Nanobody edits against a Campylobacter heavy-metal-associated domain

The target is a heavy-metal-associated domain-containing protein from an unclassified Campylobacter.

Target sequence: MRKILLLSLVCGALFAQREIEIQVGKIHCNLCAASIKFALQKCEGVISVEAKEGEKKAVVIAEDSADTNAMIEALKNAKYEKAKILSIKQK

Starting nanobody, numbered sequentially along the chain: DVQLVESGGGLVQPGGSLRLSCAASGRTSSIYVMGWFRQAPGKEREFIGAIDWKPGDTYYALSEYGRFTISRDNSKNTLYLQMNSLRPEDTAVYYCAAAANSPDEDADPKQYWGQGTLVTVSS

A model of the two together, with the target as the first chain:
Amino acid sequence: MRKILLLSLVCGALFAQREIEIQVGKIHCNLCAASIKFALQKCEGVISVEAKEGEKKAVVIAEDSADTNAMIEALKNAKYEKAKILSIKQK
Amino acid sequence: DVQLVESGGGLVQPGGSLRLSCAASGRTSSIYVMGWFRQAPGKEREFIGAIDWKPGDTYYALSEYGRFTISRDNSKNTLYLQMNSLRPEDTAVYYCAAAANSPDEDADPKQYWGQGTLVTVSS
């Protein structure tokens, strides 16, 4: 049996999760996508990050308490100077 | 105008270790991330891991394999890949890569690649 979904605790224990879309500019390459994931995954409360070559935004799943300003600062420190929040949705 | 020169590849026995180096030159102040990829025969290029390239910082990243460690030498603009407990399935061409630019959609990122260094793990 694949327990991955249950071990991820996709929604059960935390209930207060948010989906945050962040503008990062066009993601031209795999290393660029990796650097965005790396920067955001260091932020406290971040559960997962999706970033994909060819897209212009990253999608973050995070605890409700996670600081979105910290996410923007992490991206700016990684040279994504124009990073900005596009949306925040309760999960 | 970032140049990447890889070294350290070669033939190694299973269980052995190898350290790859990637020296960056040119406009190195514009680099903000570097990483390693590999491509085995008949497979797609695979991401190994990346490291922040901020001035003054030293950072280590552990790859998903647990046997590979990525590090940098701040004073030499050099990226390293330490590979331990090597296995025949680690045989591949290993590529160093660097990203340098703004993520602004008007300023396309430039990803620079080394020429690759062959690692062969065989008894």

All structures and binding changes described here are computed predictions rather than measurements.

The first mutant combines Gly35Lys in the nanobody's CDR1 with Tyr59Phe in CDR2. Gly35 grazes target Leu31, while Tyr59 rests against target Phe38. For binding to the target, the pair is predicted to be detrimental. No reliable pose emerges, so the cost could lie in the bulky, charged lysine, the missing tyrosine hydroxyl, or both. The starting nanobody remains the parent sequence, the best design so far and the basis for each new mutant.

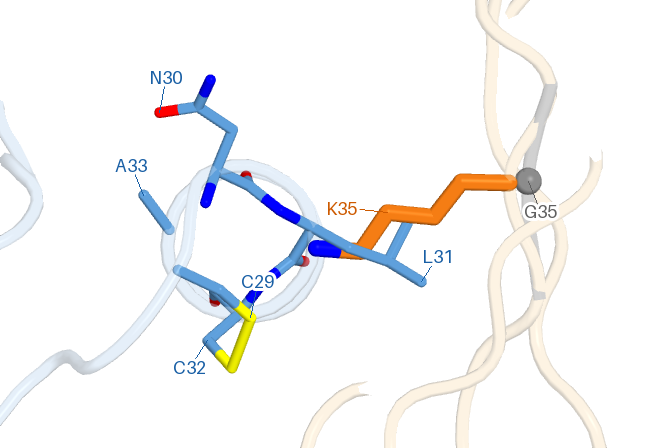
Gly35Lys overlaid on the parent pose near target Cys29 to Ala33, with the old side chain gray, the new one orange and target residues blue. Each close-up shows one of several predicted models, with close polar atoms joined by dashes; only those that persist from model to model count as bonds in the text.

Pro103Ser changes a CDR3 proline that has no consistent contact with the target. Introduced into the parent sequence, it produces no net change in predicted binding. The pose is uncertain, but proline's rigidity seems dispensable here. The edit is not kept.

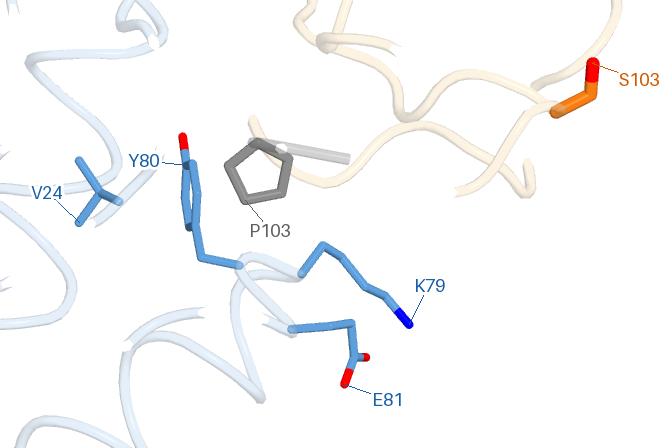
Pro103Ser overlaid on the parent pose, with target Val24, Lys79, Tyr80 and Glu81.

Gly35Ser returns to the glycine at the edge of target Leu31. According to the model, it probably impairs binding, and Gly35 stays. There is no dependable structure to inspect, but both mutants with a side chain here fare worse, suggesting that space is tight.

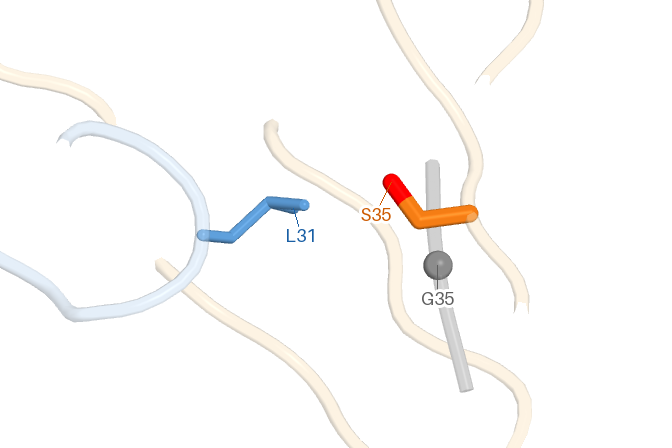
Gly35Ser beside target Leu31.

Asp108Asn removes the charge from a CDR3 residue that lies against target His28 and hydrogen-bonds to it. Following this edit, predicted binding is essentially unaltered, and Asp108 is retained. The new contacts are unresolved, though the negative charge appears unnecessary.

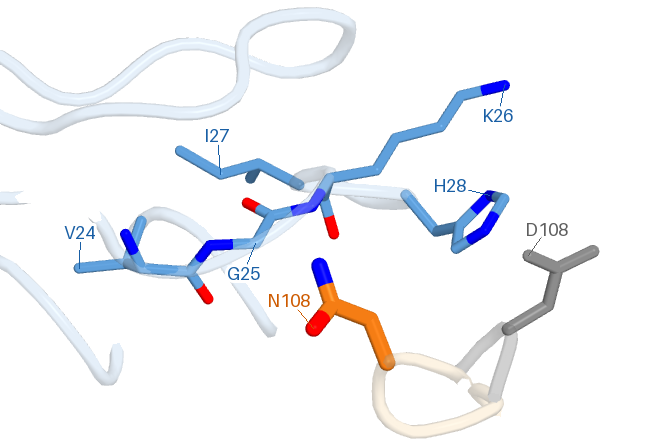
Asp108Asn overlaid on the parent pose, with target Val24 to His28.

Asp52Glu lengthens a CDR2 side chain that forms a salt bridge with target Lys42. The edit is predicted to be neutral for binding and is set aside. Glu52 gives up the bridge and only brushes target Ala78, so this particular charge pair may contribute little.

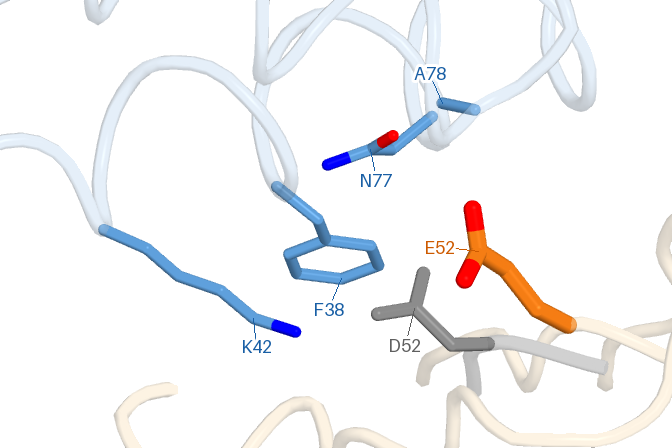
Asp52Glu with target Phe38, Lys42, Asn77 and Ala78.

Ala98Gly removes a methyl group from a CDR3 residue in faint contact with target Leu31. In the parent sequence, it produces a gain in predicted binding. Gly98 still only skims that leucine, but the nanobody shifts. Its Tyr32 meets target Ser35, its Leu62 reaches target Phe38, and its Phe47 trades target Ala34 for Asn30. The benefit may come from this repositioning, and Gly98 is carried forward.

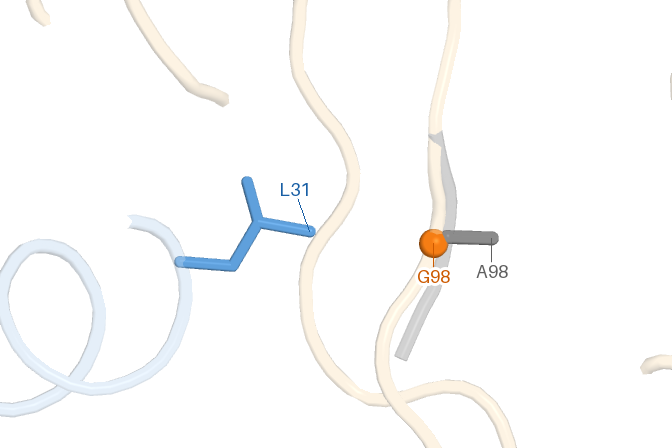
Ala98Gly beside target Leu31, with the earlier nanobody overlaid on the new pose.

Ala99Leu and Pro103Asp come together in CDR3, where Ala99 sits against target Leu31 and Pro103 has no lasting contact. The computed result is that they probably impair binding, so neither is kept. Leu99 touches target Leu31 and Cys32, but the nanobody's Tyr32 leaves target Ser35 and its Pro109 leaves target Cys32. Either edit could be responsible.

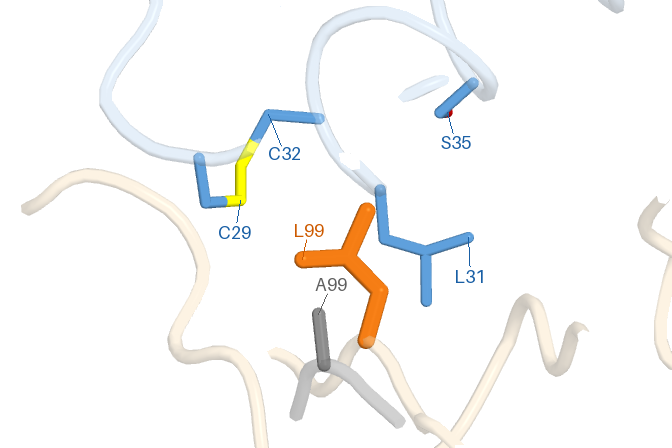
Ala99Leu with target Cys29, Leu31, Cys32 and Ser35.

Gly98Asp puts a charged side chain on the CDR3 residue that skims target Leu31. After the edit, predicted binding is about the same, and Gly98 stays. Asp98 hardly engages the leucine, and the pose moves again. Nanobody Val33 and Tyr59 gain target Phe38, while other contacts disappear, including that of Val33 with target Leu31. These changes may cancel out. Since aspartate is tolerated, small size alone cannot explain glycine's advantage over alanine.

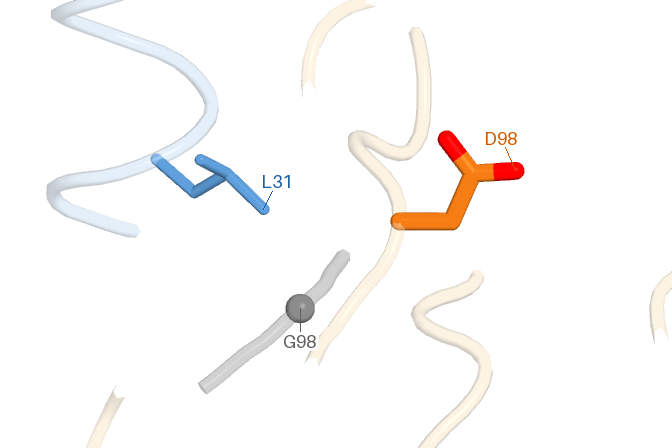
Gly98Asp beside target Leu31.

The next mutant pairs Pro55Asp in CDR2 with Pro109Trp in CDR3. Pro55 has no stable partner, whereas Pro109 lies against target His28 and Cys32. For predicted binding, the combination is beneficial, and both edits join the parent sequence. Asp55 forms a salt bridge with target Lys42 as nanobody Asp52 loses its own, and Trp109 spreads across target His28, Cys29 and Cys32. Nanobody Tyr59 also gains a hydrogen bond to target Lys37. Both the broad ring and the new charge could help, but this mutant cannot separate them.

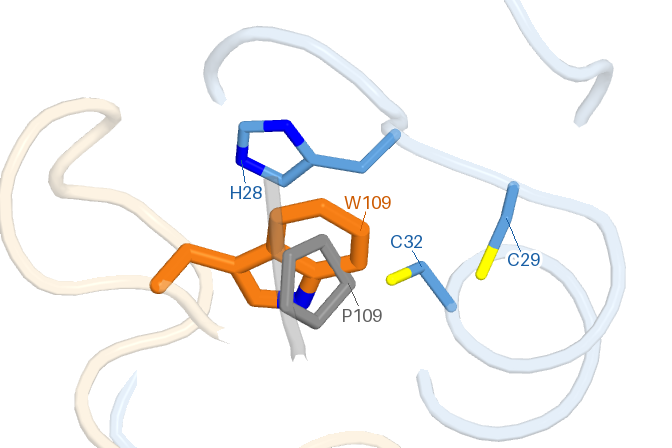
Pro109Trp with target His28, Cys29 and Cys32.

Trp109Pro takes away the ring covering target His28, Cys29 and Cys32 while leaving nanobody Asp55 in place. It produces a large loss in predicted binding. The restored proline makes no steady contact, and nanobody Asp57 slips off target Phe38. This single reversal points to tryptophan as a major contributor, probably because it buries surface that proline cannot reach. Trp109 stays.

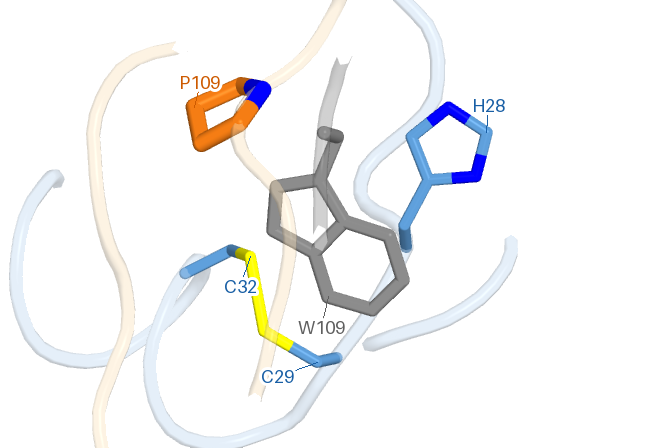
Trp109Pro with target His28, Cys29 and Cys32.

Tyr32Leu replaces the CDR1 aromatic that leans on target Ser35. The prediction is that it greatly impairs binding, and it is dropped. Leu32 only brushes target Ala78 and Lys79, while nanobody Pro103 loses contacts it had acquired with target Lys79 and Tyr80. Leucine may lack the reach and flat face needed to seat this part of the interface.

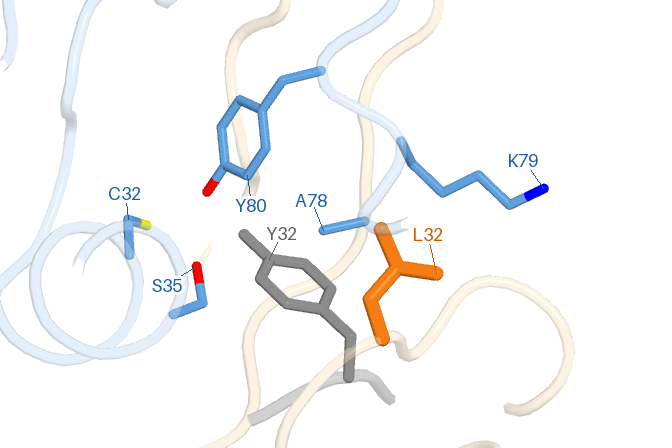
Tyr32Leu with target Cys32, Ser35, Ala78, Lys79 and Tyr80.

Ala99Leu now appears alone, in a parent sequence whose Ala99 only just reaches target Leu31 and Cys32. Following this edit, predicted binding is enhanced, and Leu99 is carried forward. It settles against both residues, plausibly filling a hydrophobic gap. Nanobody Val33 and Ala50 gain target Phe38, and Asp52 recovers its bridge to target Lys42. The earlier loss with this leucine could reflect either the accompanying Asp103 or a background lacking Asp55 and Trp109.

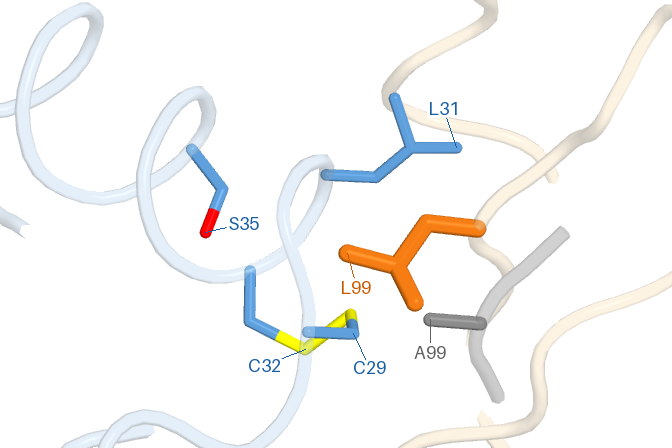
Ala99Leu among target Cys29, Leu31, Cys32 and Ser35.

Val33Lys changes a CDR1 valine nestled among target Leu31, Ser35 and Phe38. For binding, it is predicted to be strongly detrimental, so Val33 stays. The model cannot place this mutant with confidence. A long, charged side chain is probably a poor match for such a close, largely nonpolar site.

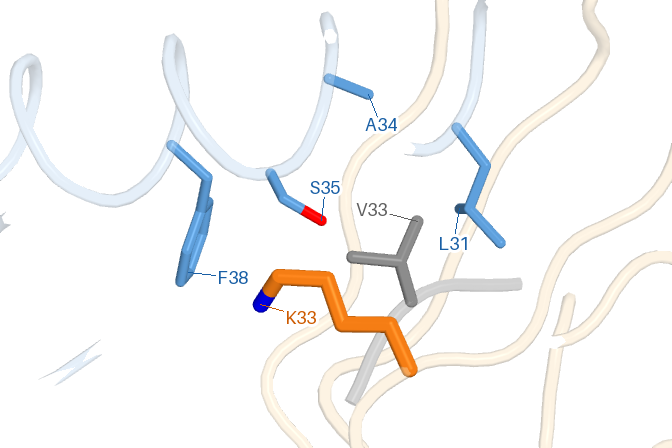
Val33Lys with target Leu31, Ala34, Ser35 and Phe38.

Val33Ile enlarges that same valine, and comes with Tyr59Val, which removes a ring that contacts target Lys37 and Phe38 and hydrogen-bonds to the lysine. Together they produce a large loss in predicted binding and are discarded. Ile33 keeps valine's partners, but Val59 holds only target Phe38, and the nanobody's framework Phe47 leaves target Asn30 and Leu31. The missing hydrogen bond, crowding by isoleucine, or both may be the cause.

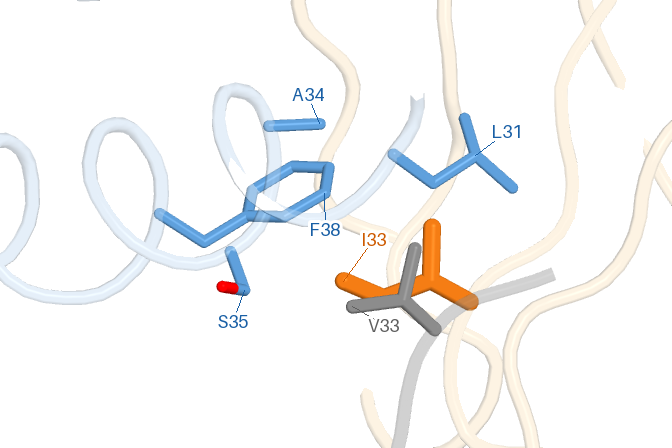
Val33Ile with target Leu31, Ala34, Ser35 and Phe38.

Thr58Ile makes a CDR2 residue on the fringe of target Phe38 more hydrophobic. In the model, it probably makes no difference to binding, and it is not kept. Ile58 remains just as peripheral, so its extra nonpolar surface seems to go unused.

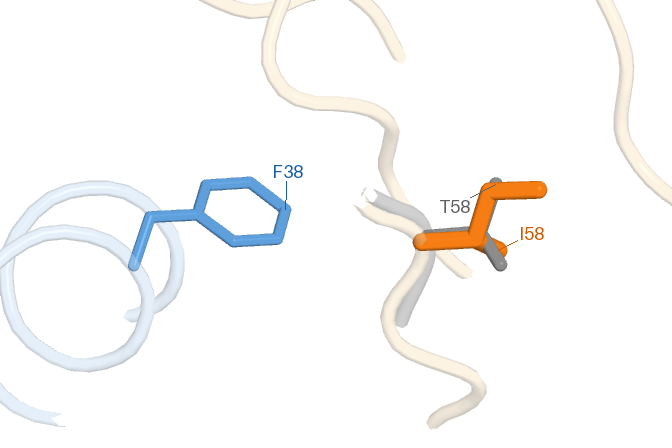
Thr58Ile beside target Phe38.

Asp108Pro alters a CDR3 residue that by now only grazes target Lys79. After this edit, predicted binding is essentially unchanged, and Asp108 stays. Proline makes the same glancing contact. As with asparagine earlier, the result suggests that little depends on this side chain.

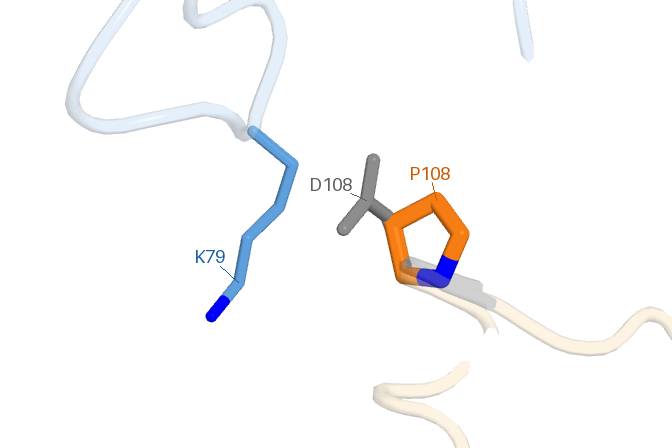
Asp108Pro beside target Lys79.

Val33Phe and Thr58Met change the valine lying among target Leu31, Ser35 and Phe38 and the threonine at the edge of that phenylalanine. The pair is predicted to be strongly detrimental to binding and is not adopted. Phe33 retains the same neighbours, while Met58 has no steady contact. Nanobody Phe47 moves from target Asn30 and Leu31 to Ala34 and Phe38, and nanobody Ala50 loses target Phe38. The larger ring may wedge the surfaces out of register, though methionine's part cannot be excluded.

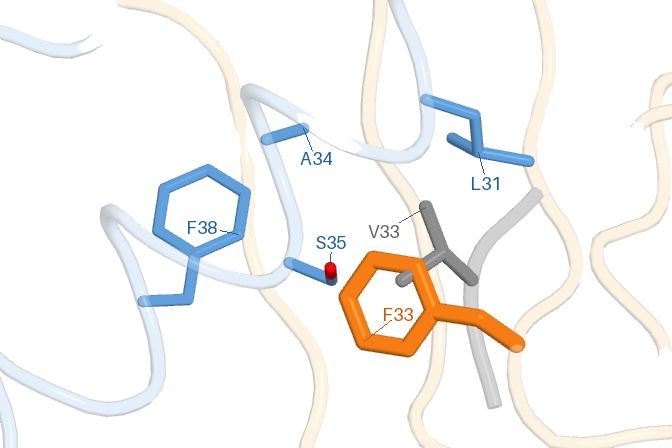
Val33Phe with target Leu31, Ala34, Ser35 and Phe38.

The best design overall carries Pro55Asp, Ala98Gly, Ala99Leu and Pro109Trp. It is predicted to bind far better than the starting nanobody, and its interface is modelled with confidence.

Final sequence: DVQLVESGGGLVQPGGSLRLSCAASGRTSSIYVMGWFRQAPGKEREFIGAIDWKDGDTYYALSEYGRFTISRDNSKNTLYLQMNSLRPEDTAVYYCAGLANSPDEDADWKQYWGQGTLVTVSS

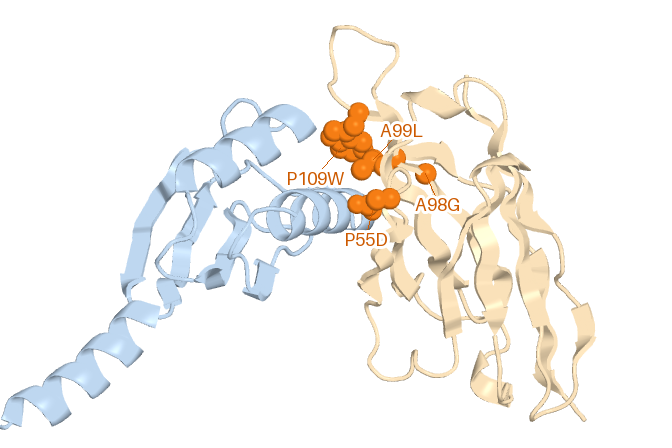
The final complex, with the target pale blue, the nanobody pale orange and the side chains that differ from the start as orange spheres.

The predictions favor a binder that fits closely around the target's helical Leu31, Cys32, Ser35 and Phe38 and extends to its loop at His28. On the nanobody, the clearest preferences are a broad tryptophan at 109, a hydrophobic leucine at 99 in that background, tyrosine at 32 and compact valine at 33. Framework Phe37 and Phe47 cover target Asn30 and Leu31, and glycine or aspartate serves at nanobody position 98. In CDR2, Tyr59 hydrogen-bonds to target Lys37, and Asp52, Asp55 and Asp57 pair with target Lys42, although none of these polar contacts is shown to be essential alone.

The predictions argue against adding a side chain at nanobody position 35, putting lysine at 33, or giving up the rings at 32 and 109. Extra bulk at 33 and replacing Tyr59 also look unfavorable, on evidence from paired edits, while single edits at the peripheral positions 58, 103 and 108 change little.